# Side-chain chemistry at the interface between a minibinder and a DUF721 protein

The target is a bacterial protein containing a DUF721 domain.

Target sequence: MSRPKYRSEEKPLSSAAASVFSPFMRQFRKFTAMKHFLALLPQELDGLAAPYDVRLARNEGGADLNTLFVYAASPTVATVLRQRSRRLVADVNAKLPVELLEELHIEVVNPARVEQQLNILAVSPD

The binder is a helical miniprotein of 90 residues.

Starting binder sequence: SDIEEIKKYSLEEYLKMLLEGIKNRNFFSDKLIKNAYIVFAEEYSKLKNKEAKEKIKKKLEKYMEKQKKFYSKEDFEEIEKKFKKYVLNQ

Folding the sequences together gives this model.
Amino acid sequence: MSRPKYRSEEKPLSSAAASVFSPFMRQFRKFTAMKHFLALLPQELDGLAAPYDVRLARNEGGADLNTLFVYAASPTVATVLRQRSRRLVADVNAKLPVELLEELHIEVVNPARVEQQLNILAVSPD
Amino acid sequence: SDIEEIKKYSLEEYLKMLLEGIKNRNFFSDKLIKNAYIVFAEEYSKLKNKEAKEKIKKKLEKYMEKQKKFYSKEDFEEIEKKFKKYVLNQ
Repeated sequence: MSRPKYRSEEKPLSSAAASVFSPFMRQFRKFTAMKHFLALLPQELDGLAAPYDVRLARNEGGADLNTLFVYAASPTVATVLRQRSRRLVADVNAKLPVELLEELHIEVVNPARVEQQLNILAVSPD
Repeated sequence: SDIEEIKKYSLEEYLKMLLEGIKNRNFFSDKLIKNAYIVFAEEYSKLKNKEAKEKIKKKLEKYMEKQKKFYSKEDFEEIEKKFKKYVLNQ
């Protein structure tokens, strides 16, 4: 079955237009990375961890590496996440058009904070 | 670079990303959405292939109708106003 041929019939954006779009694209990639991370969490961690930020080292300063920030509901959850961090980063990056993330940062918080963050991420119904 | 990477996407891919951002406005400031929409609308207006332009228009109209229920009346009216100005007025 043939696919749409948008690229063969369209010019790339001008550099000026791409520059105006760039901040939206950065935010879109952060959002997408967080949603993929959440979808990739094992079922036994459901409700116990939540992504809350992405910081891109070159664009935002203060970070040495492109980092996905995650709340964990307990030290036990944090230990599991740290043990799996390289795999989780690789799996999220595989869902993105670019290899965006380089590390996880895990912060242990009370479970209510995790629940609050998960509610924020679930803002858009299907 | 970010610029070179951004230039690789088709208008349909930009449309999908823009509408996803509008759907998830908690993560996207009004300024980001407005600027991205203006870029999309300007690039849409430059399309010379009428068949491709009409396909994109139909997809956008269909998606906008499905998204109406997810926005406040005020927010959706602003989105619809810009859509009419930049897309339907073509």

The site centres on a target helix that presents a row of phenylalanines, F21, F24, F28 and F31. It is flanked by an N-terminal loop carrying E10 and L13, and by the C-terminal stretch from I120 to D126. All structures and effects described here are predictions from a structural model, plausible but unverified by experiment. Each mutant is compared with the reference, the best design up to that point, which is initially the starting binder.

## The binder loop between helices 2 and 3

Under the combined swaps K23→N, N24→H and F27→Y, interaction with the target is predicted to be favoured. Binder K23, at the end of helix 2, only grazes the target's tail, whereas N23 forms backbone hydrogen bonds with target S124, as does the binder's R25. H24 keeps the contact with target F31 and adds V123. Y27 stays against target F31, M34, I120 and L121 and gains a backbone bond to I120. The loop appears to hold the tail more closely, although no single swap can be credited. This mutant becomes the reference.

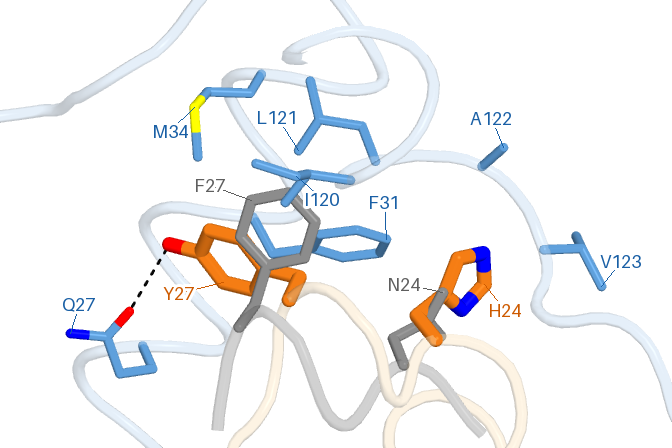
F27→Y and N24→H near target F31, M34, I120 and V123, with old side chains in gray, new ones in orange and target residues in blue. Each close-up shows one of several predicted models, with close polar atoms joined by dashes; some don't hold up in repeat predictions, and the text doesn't count them.

If N26→D, F28→L and A52→N are introduced together, predicted binding weakens sharply. Binder F28 lies among target F24, Q27, F28 and F31, and the smaller leucine no longer reaches F24 or F31. D26 nearly lets go of target I120, N52 in helix 4 gives up contact with target Y6, and binder N23 loses its bonds to the tail. Reduced aromatic packing is a plausible cause, but the swaps cannot be separated.

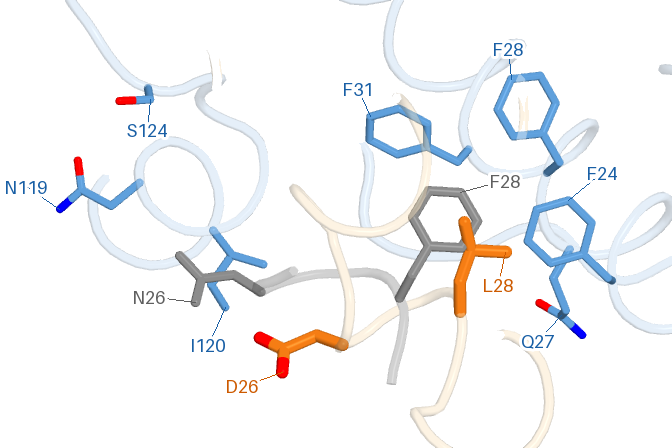
F28→L and N26→D with target F24, Q27, F28, F31 and I120.

Through H24→Q alone, the binder's computed affinity falls. Glutamine still touches target F31 but misses V123, and the bonds from binder N23 and R25 to target S124 disappear. The histidine ring may bridge the target's helix and tail in a way that a flexible amide does not.

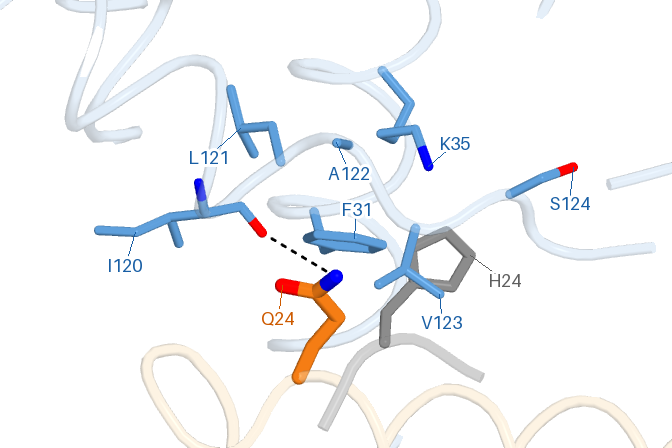
H24→Q beside target F31, V123 and S124.

Where F28→W and E51→G are made, modelled affinity drops steeply. Tryptophan meets the same target residues as phenylalanine, binder position 51 has no lasting contact in either form, and binder N23 loses part of its bonding to target S124. These small differences hardly explain so large a loss. The bigger ring may fit poorly, or glycine may destabilise helix 4.

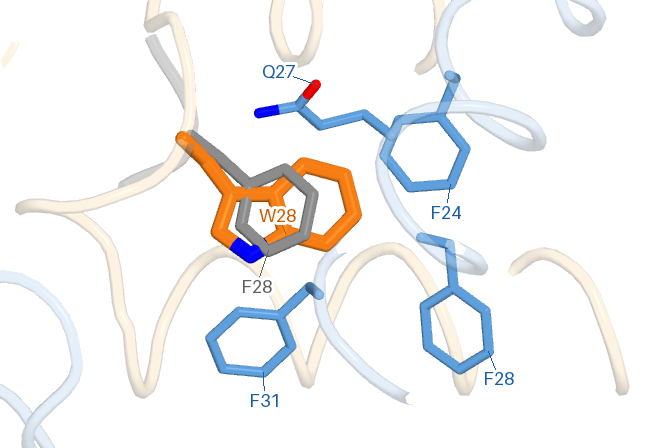
F28→W among target F24, Q27, F28 and F31.

## The binder helices along the aromatic face

Once A36→W and V39→M are introduced into helix 3, the predicted interaction weakens. Tryptophan touches target F21 and F24, just as alanine does, while methionine keeps target A17 and F21 but loses V20. The added bulk finds no new partners, which suggests that this face of the binder already lies close enough for short side chains.

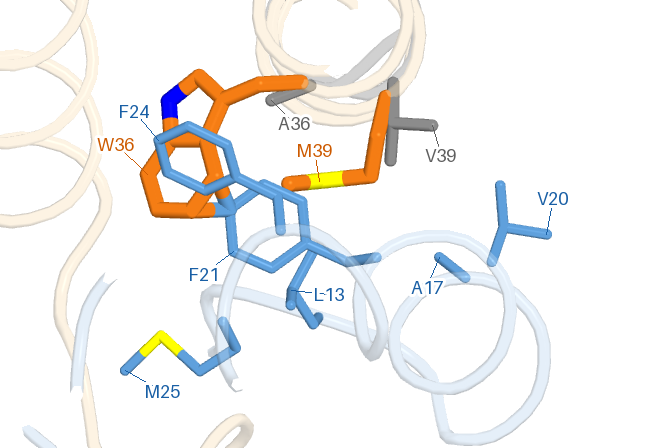
A36→W and V39→M against target A17, V20, F21 and F24.

Under E12→L, Y14→Q and Y27→F, the interaction is expected to be essentially unaffected. Binder position 12 stays clear of the target. Q14 retains target L13 but gives up F21 and M25. F27 keeps the tyrosine's nonpolar partners and a backbone bond to target Q27, though not the bond to I120. Unless the swaps offset one another, neither the ring at 14 nor the hydroxyl at 27 is essential. The reference is retained.

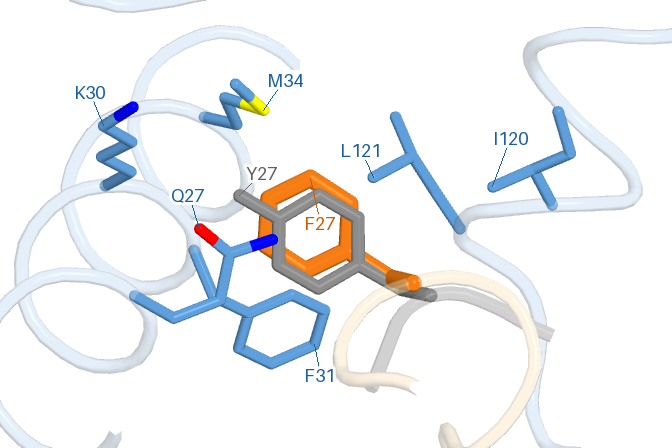
Y27→F with target Q27, F31, M34, I120 and L121.

If E13→D is introduced into helix 2, predicted binding stays about the same. Neither acid makes a persistent contact with the target, so shortening the side chain while keeping its charge has little to disturb. The swap is not carried forward.

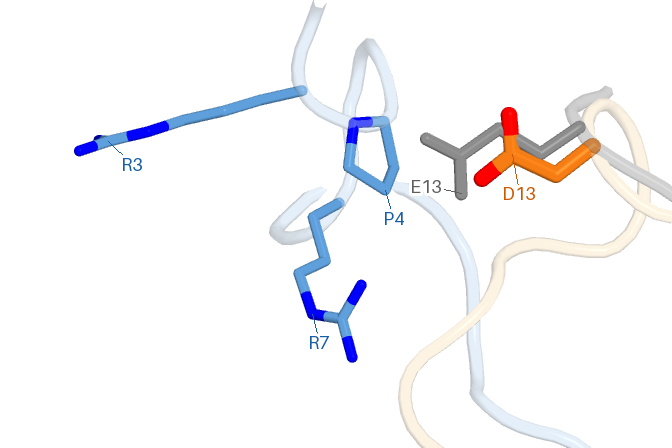
E13→D with target R3, P4 and R7.

With E20→M, further along helix 2, the binder's modelled affinity falls. Both side chains rest against target F28, so the more hydrophobic methionine gains no new partner. Meanwhile binder N23 and R25 lose their bonds to target S124. The cost may therefore be indirect, arising from a disturbance of the nearby loop.

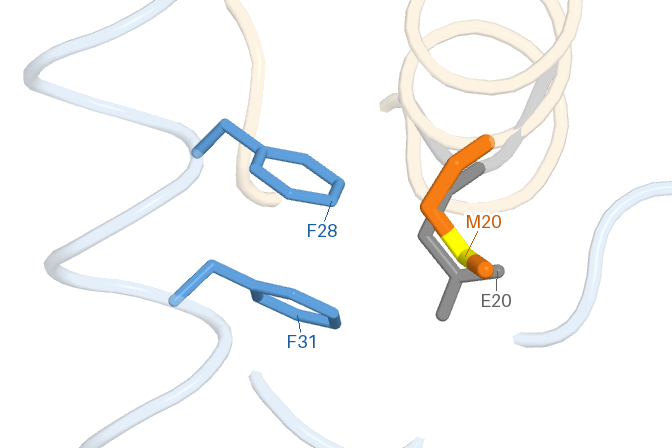
E20→M next to target F28 and F31.

## The target's N-terminal and C-terminal segments

Where A52→K is made in helix 4, predicted affinity climbs. Alanine touches target Y6, whereas lysine forms a salt bridge with target E10. Binder S29 also gains a backbone bond to target Q27, and binder L32 a contact with target F24. A long, positive side chain reaching an acid at the rim is the likeliest explanation. K52 joins the reference.

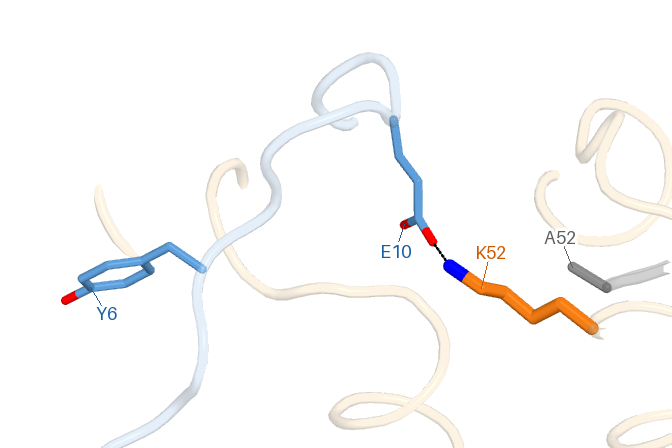
A52→K with target Y6 and E10.

Once E4→Y, N26→T and L47→E are introduced, the predicted interaction weakens greatly, and no reliable bound arrangement emerges. In the reference, binder E4 and L47 only brush target S15 and E10 respectively, while N26 lies against target I120. A branched threonine could strain the loop, or E47 could repel target E10, but there are no dependable new contacts with which to test either idea.

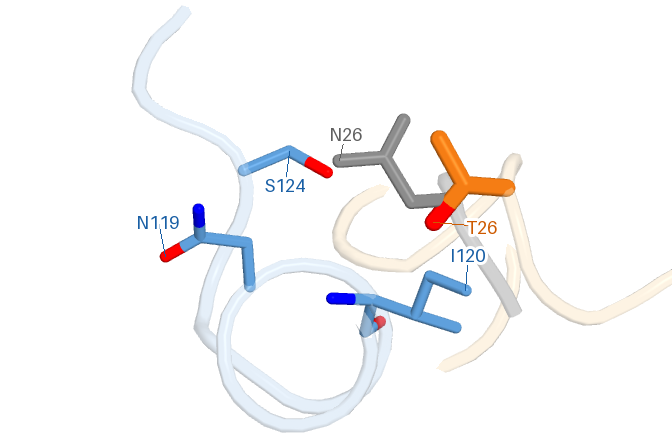
N26→T laid onto the reference pose, near target N119, I120 and S124.

Under Y9→K and Y14→L, modelled binding is little changed. K9, in the loop after helix 1, keeps target M25 and loses P4, while L14 covers target L13 and F21 as tyrosine does. Aliphatic carbon seems an adequate substitute for these rings. The reference keeps both tyrosines.

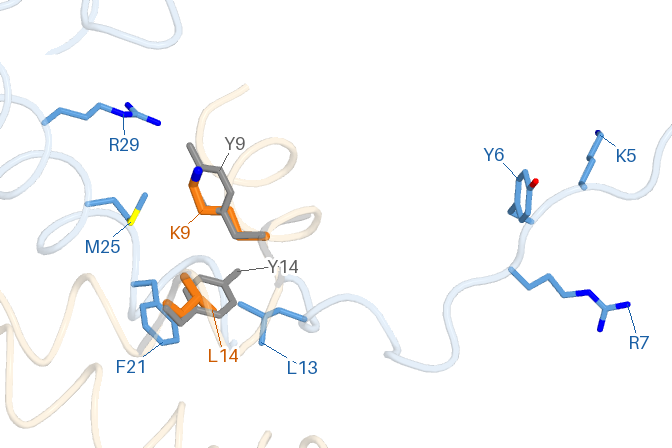
Y9→K and Y14→L with target L13, F21 and M25.

If N23→K, R25→P and Y27→F are introduced, binding is predicted to weaken. K23 makes only glancing contact with the tail, and P25, which has no backbone NH, loses its bond to target S124. F27 keeps its nonpolar partners, although binder S29 loses its bond to target Q27. Since Y27→F was tolerated in an earlier combination, the lost hold on target S124 is the more likely cause.

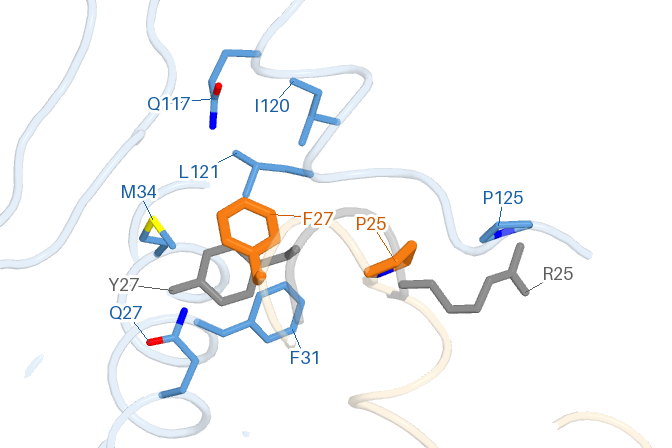
Y27→F and R25→P with target Q27, F31, I120, L121 and P125.

## Binder helix 1 and the central hydrophobic surface

Through I6→V, the binder loses a methylene group, and its computed affinity holds steady. Valine retains target A18, S22 and M25 and also touches F21, while binder V39 loses its own contact with that ring. Either branched hydrophobic residue appears to suit this patch, and the reference keeps isoleucine.

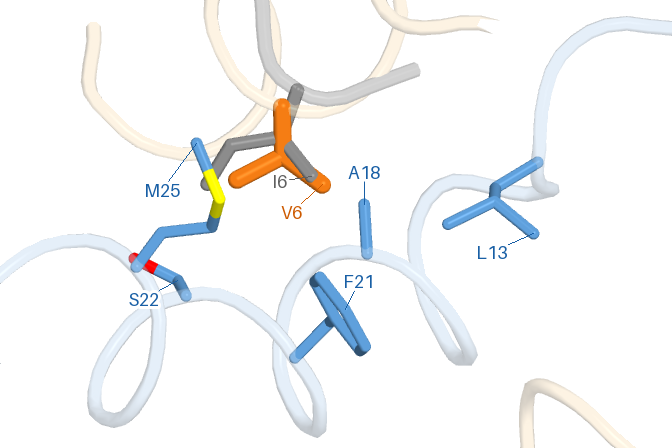
I6→V against target A18, F21, S22 and M25.

Where E5→D is made, predicted affinity is preserved. In the current reference, binder E5 lies only marginally against target R29, and aspartate is just as loosely associated with target P4. Trading one slight contact for another appears to cost little, and the swap is not adopted.

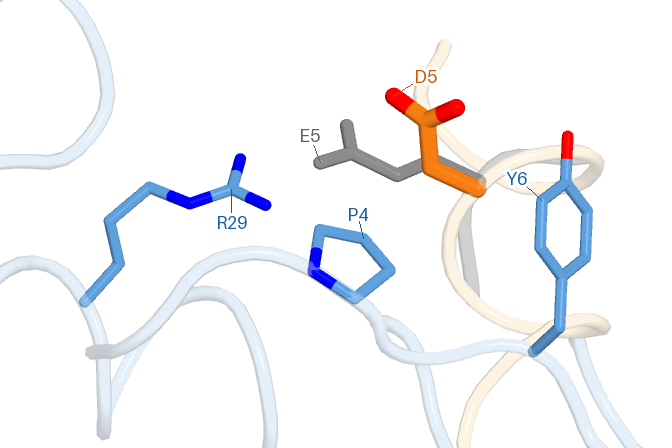
E5→D with target P4, Y6 and R29.

Once I33→T and F40→L are introduced into helix 3, the modelled interaction strengthens. I33 scarcely reaches target F24 and F40 has no stable target contact, yet T33 settles against target F24 and L40 against F21. At the tail, binder R25 gains a hydrogen bond to the backbone of target P125, and binder F70 meets D126. Smaller side chains may let the helix seat more closely, though their separate shares are unknown. Both swaps enter the reference.

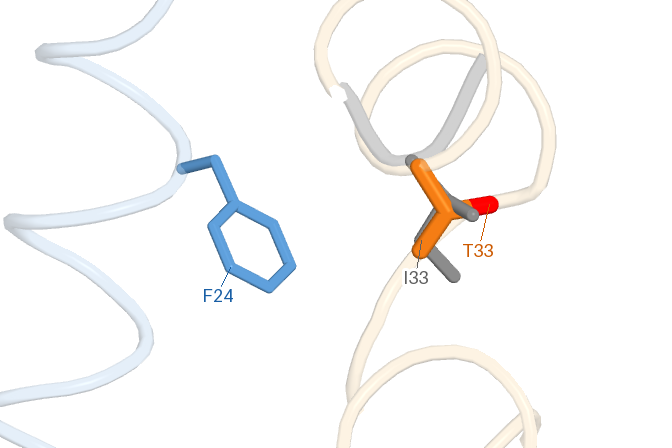
I33→T beside target F24.

Under G21→I, in helix 2, interaction with the target is predicted to be strongly disfavoured. Glycine hardly touches target F24, while isoleucine contacts both target F24 and F28. However, binder F28 and T33 lose target F24, and binder L32 loses P23. The new side chain seems to act as a wedge, taking space that the target's ring needs in order to meet its other partners.

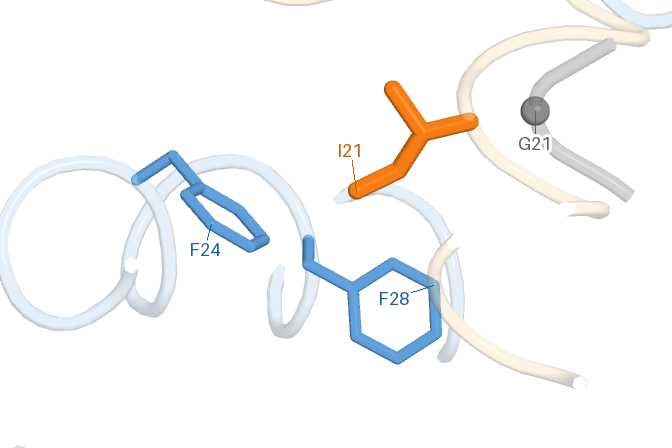
G21→I against target F24 and F28.

If E5→W, G21→I and Y27→H are introduced together, predicted binding again weakens sharply, and the binder shifts on the target. W5 exchanges the salt bridge that E5 makes with target R29 in this reference for packing against target M25, R29, L96, P97 and V98. I21 presses on target F24, H27 loses target Q27, and binder K7 and N23 lose hydrogen bonds. G21→I alone could account for the decline, and the tryptophan's broad contact does not rescue it.

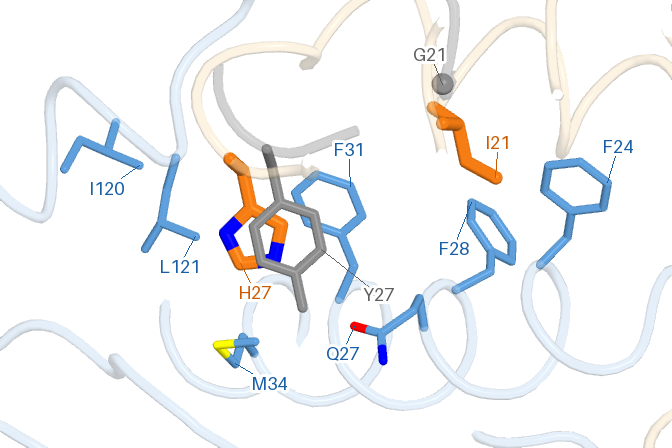
Y27→H and G21→I with target F24, Q27, F28, F31 and I120.

## Polar contacts and the aromatic cluster

Through K7→L, in helix 1, the binder's expected affinity falls. Lysine donates a hydrogen bond to target S15, which leucine cannot do, and the new side chain lies instead on target P12 and L13. Far away, binder N23 and R25 lose bonds to target S124, although binder Y27 gains others. The lysine may help to set the alignment of the whole binder.

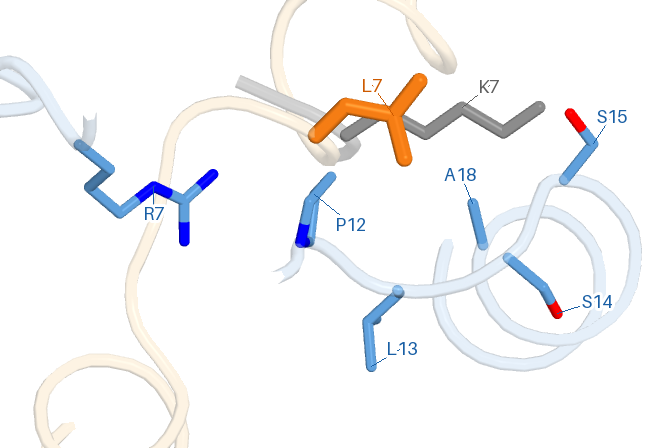
K7→L with target P12, L13 and S15.

Where N26→F and F28→T are made, modelled affinity drops steeply. F26 touches target I120, as asparagine does, but T28 keeps only target F24 and abandons Q27, F28 and F31. Binder N23 again loses its bonds to target S124. Threonine is probably too small for the aromatic cluster, though replacing N26 may also distort the loop.

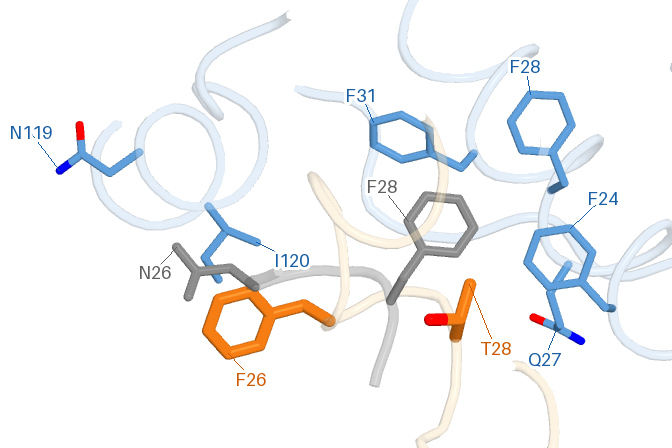
F28→T and N26→F with target F24, Q27, F28, F31 and I120.

## What the target asks of a binder

The best design overall carries K23→N, N24→H, F27→Y, I33→T, F40→L and A52→K. It is predicted to bind far better than the starting binder, and its interface is modelled with confidence.

Final binder sequence: SDIEEIKKYSLEEYLKMLLEGINHRNYFSDKLTKNAYIVLAEEYSKLKNKEKKEKIKKKLEKYMEKQKKFYSKEDFEEIEKKFKKYVLNQ

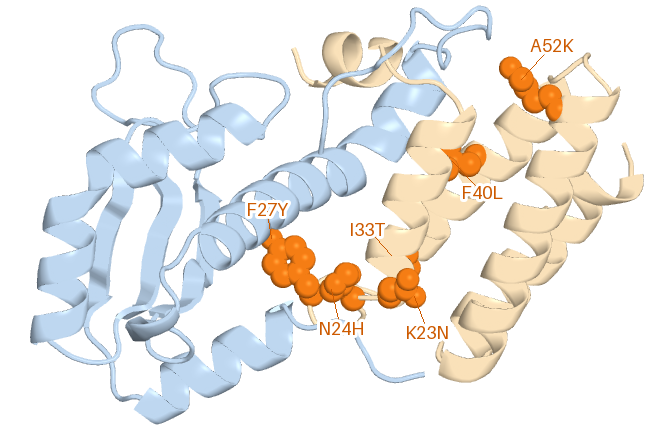
The final complex, with the target in pale blue, the binder in pale orange and side chains that differ from the start as orange spheres.

The predictions favour a close hydrophobic fit along the target's phenylalanine row. On the binder, this means phenylalanine at 28, tyrosine or phenylalanine at 27, and glycine at 21 to leave room for target F24. Helix 3 is best served by modest side chains, namely T33, A36, V39 and L40. Binder I6, M17 and L32 complete this surface, while positions 6, 9, 13 and 14 tolerate some variation.

Around that core, the predictions favour polar anchors. Binder N23, H24 and R25 hold the target's tail, and every mutant that loses bonding to target S124 fares worse. At the other end, lysines at binder 7 and 52 suit target S15 and E10. Binder N26 and F28 are best retained, since every mutant that alters either does far worse, although neither is swapped alone.

The changes to avoid, on these predictions, are added bulk at binder 21 or at 36 and 39 together, hydrophobic replacements for binder K7 or E20, and swaps that loosen the loop's hold on the target's tail.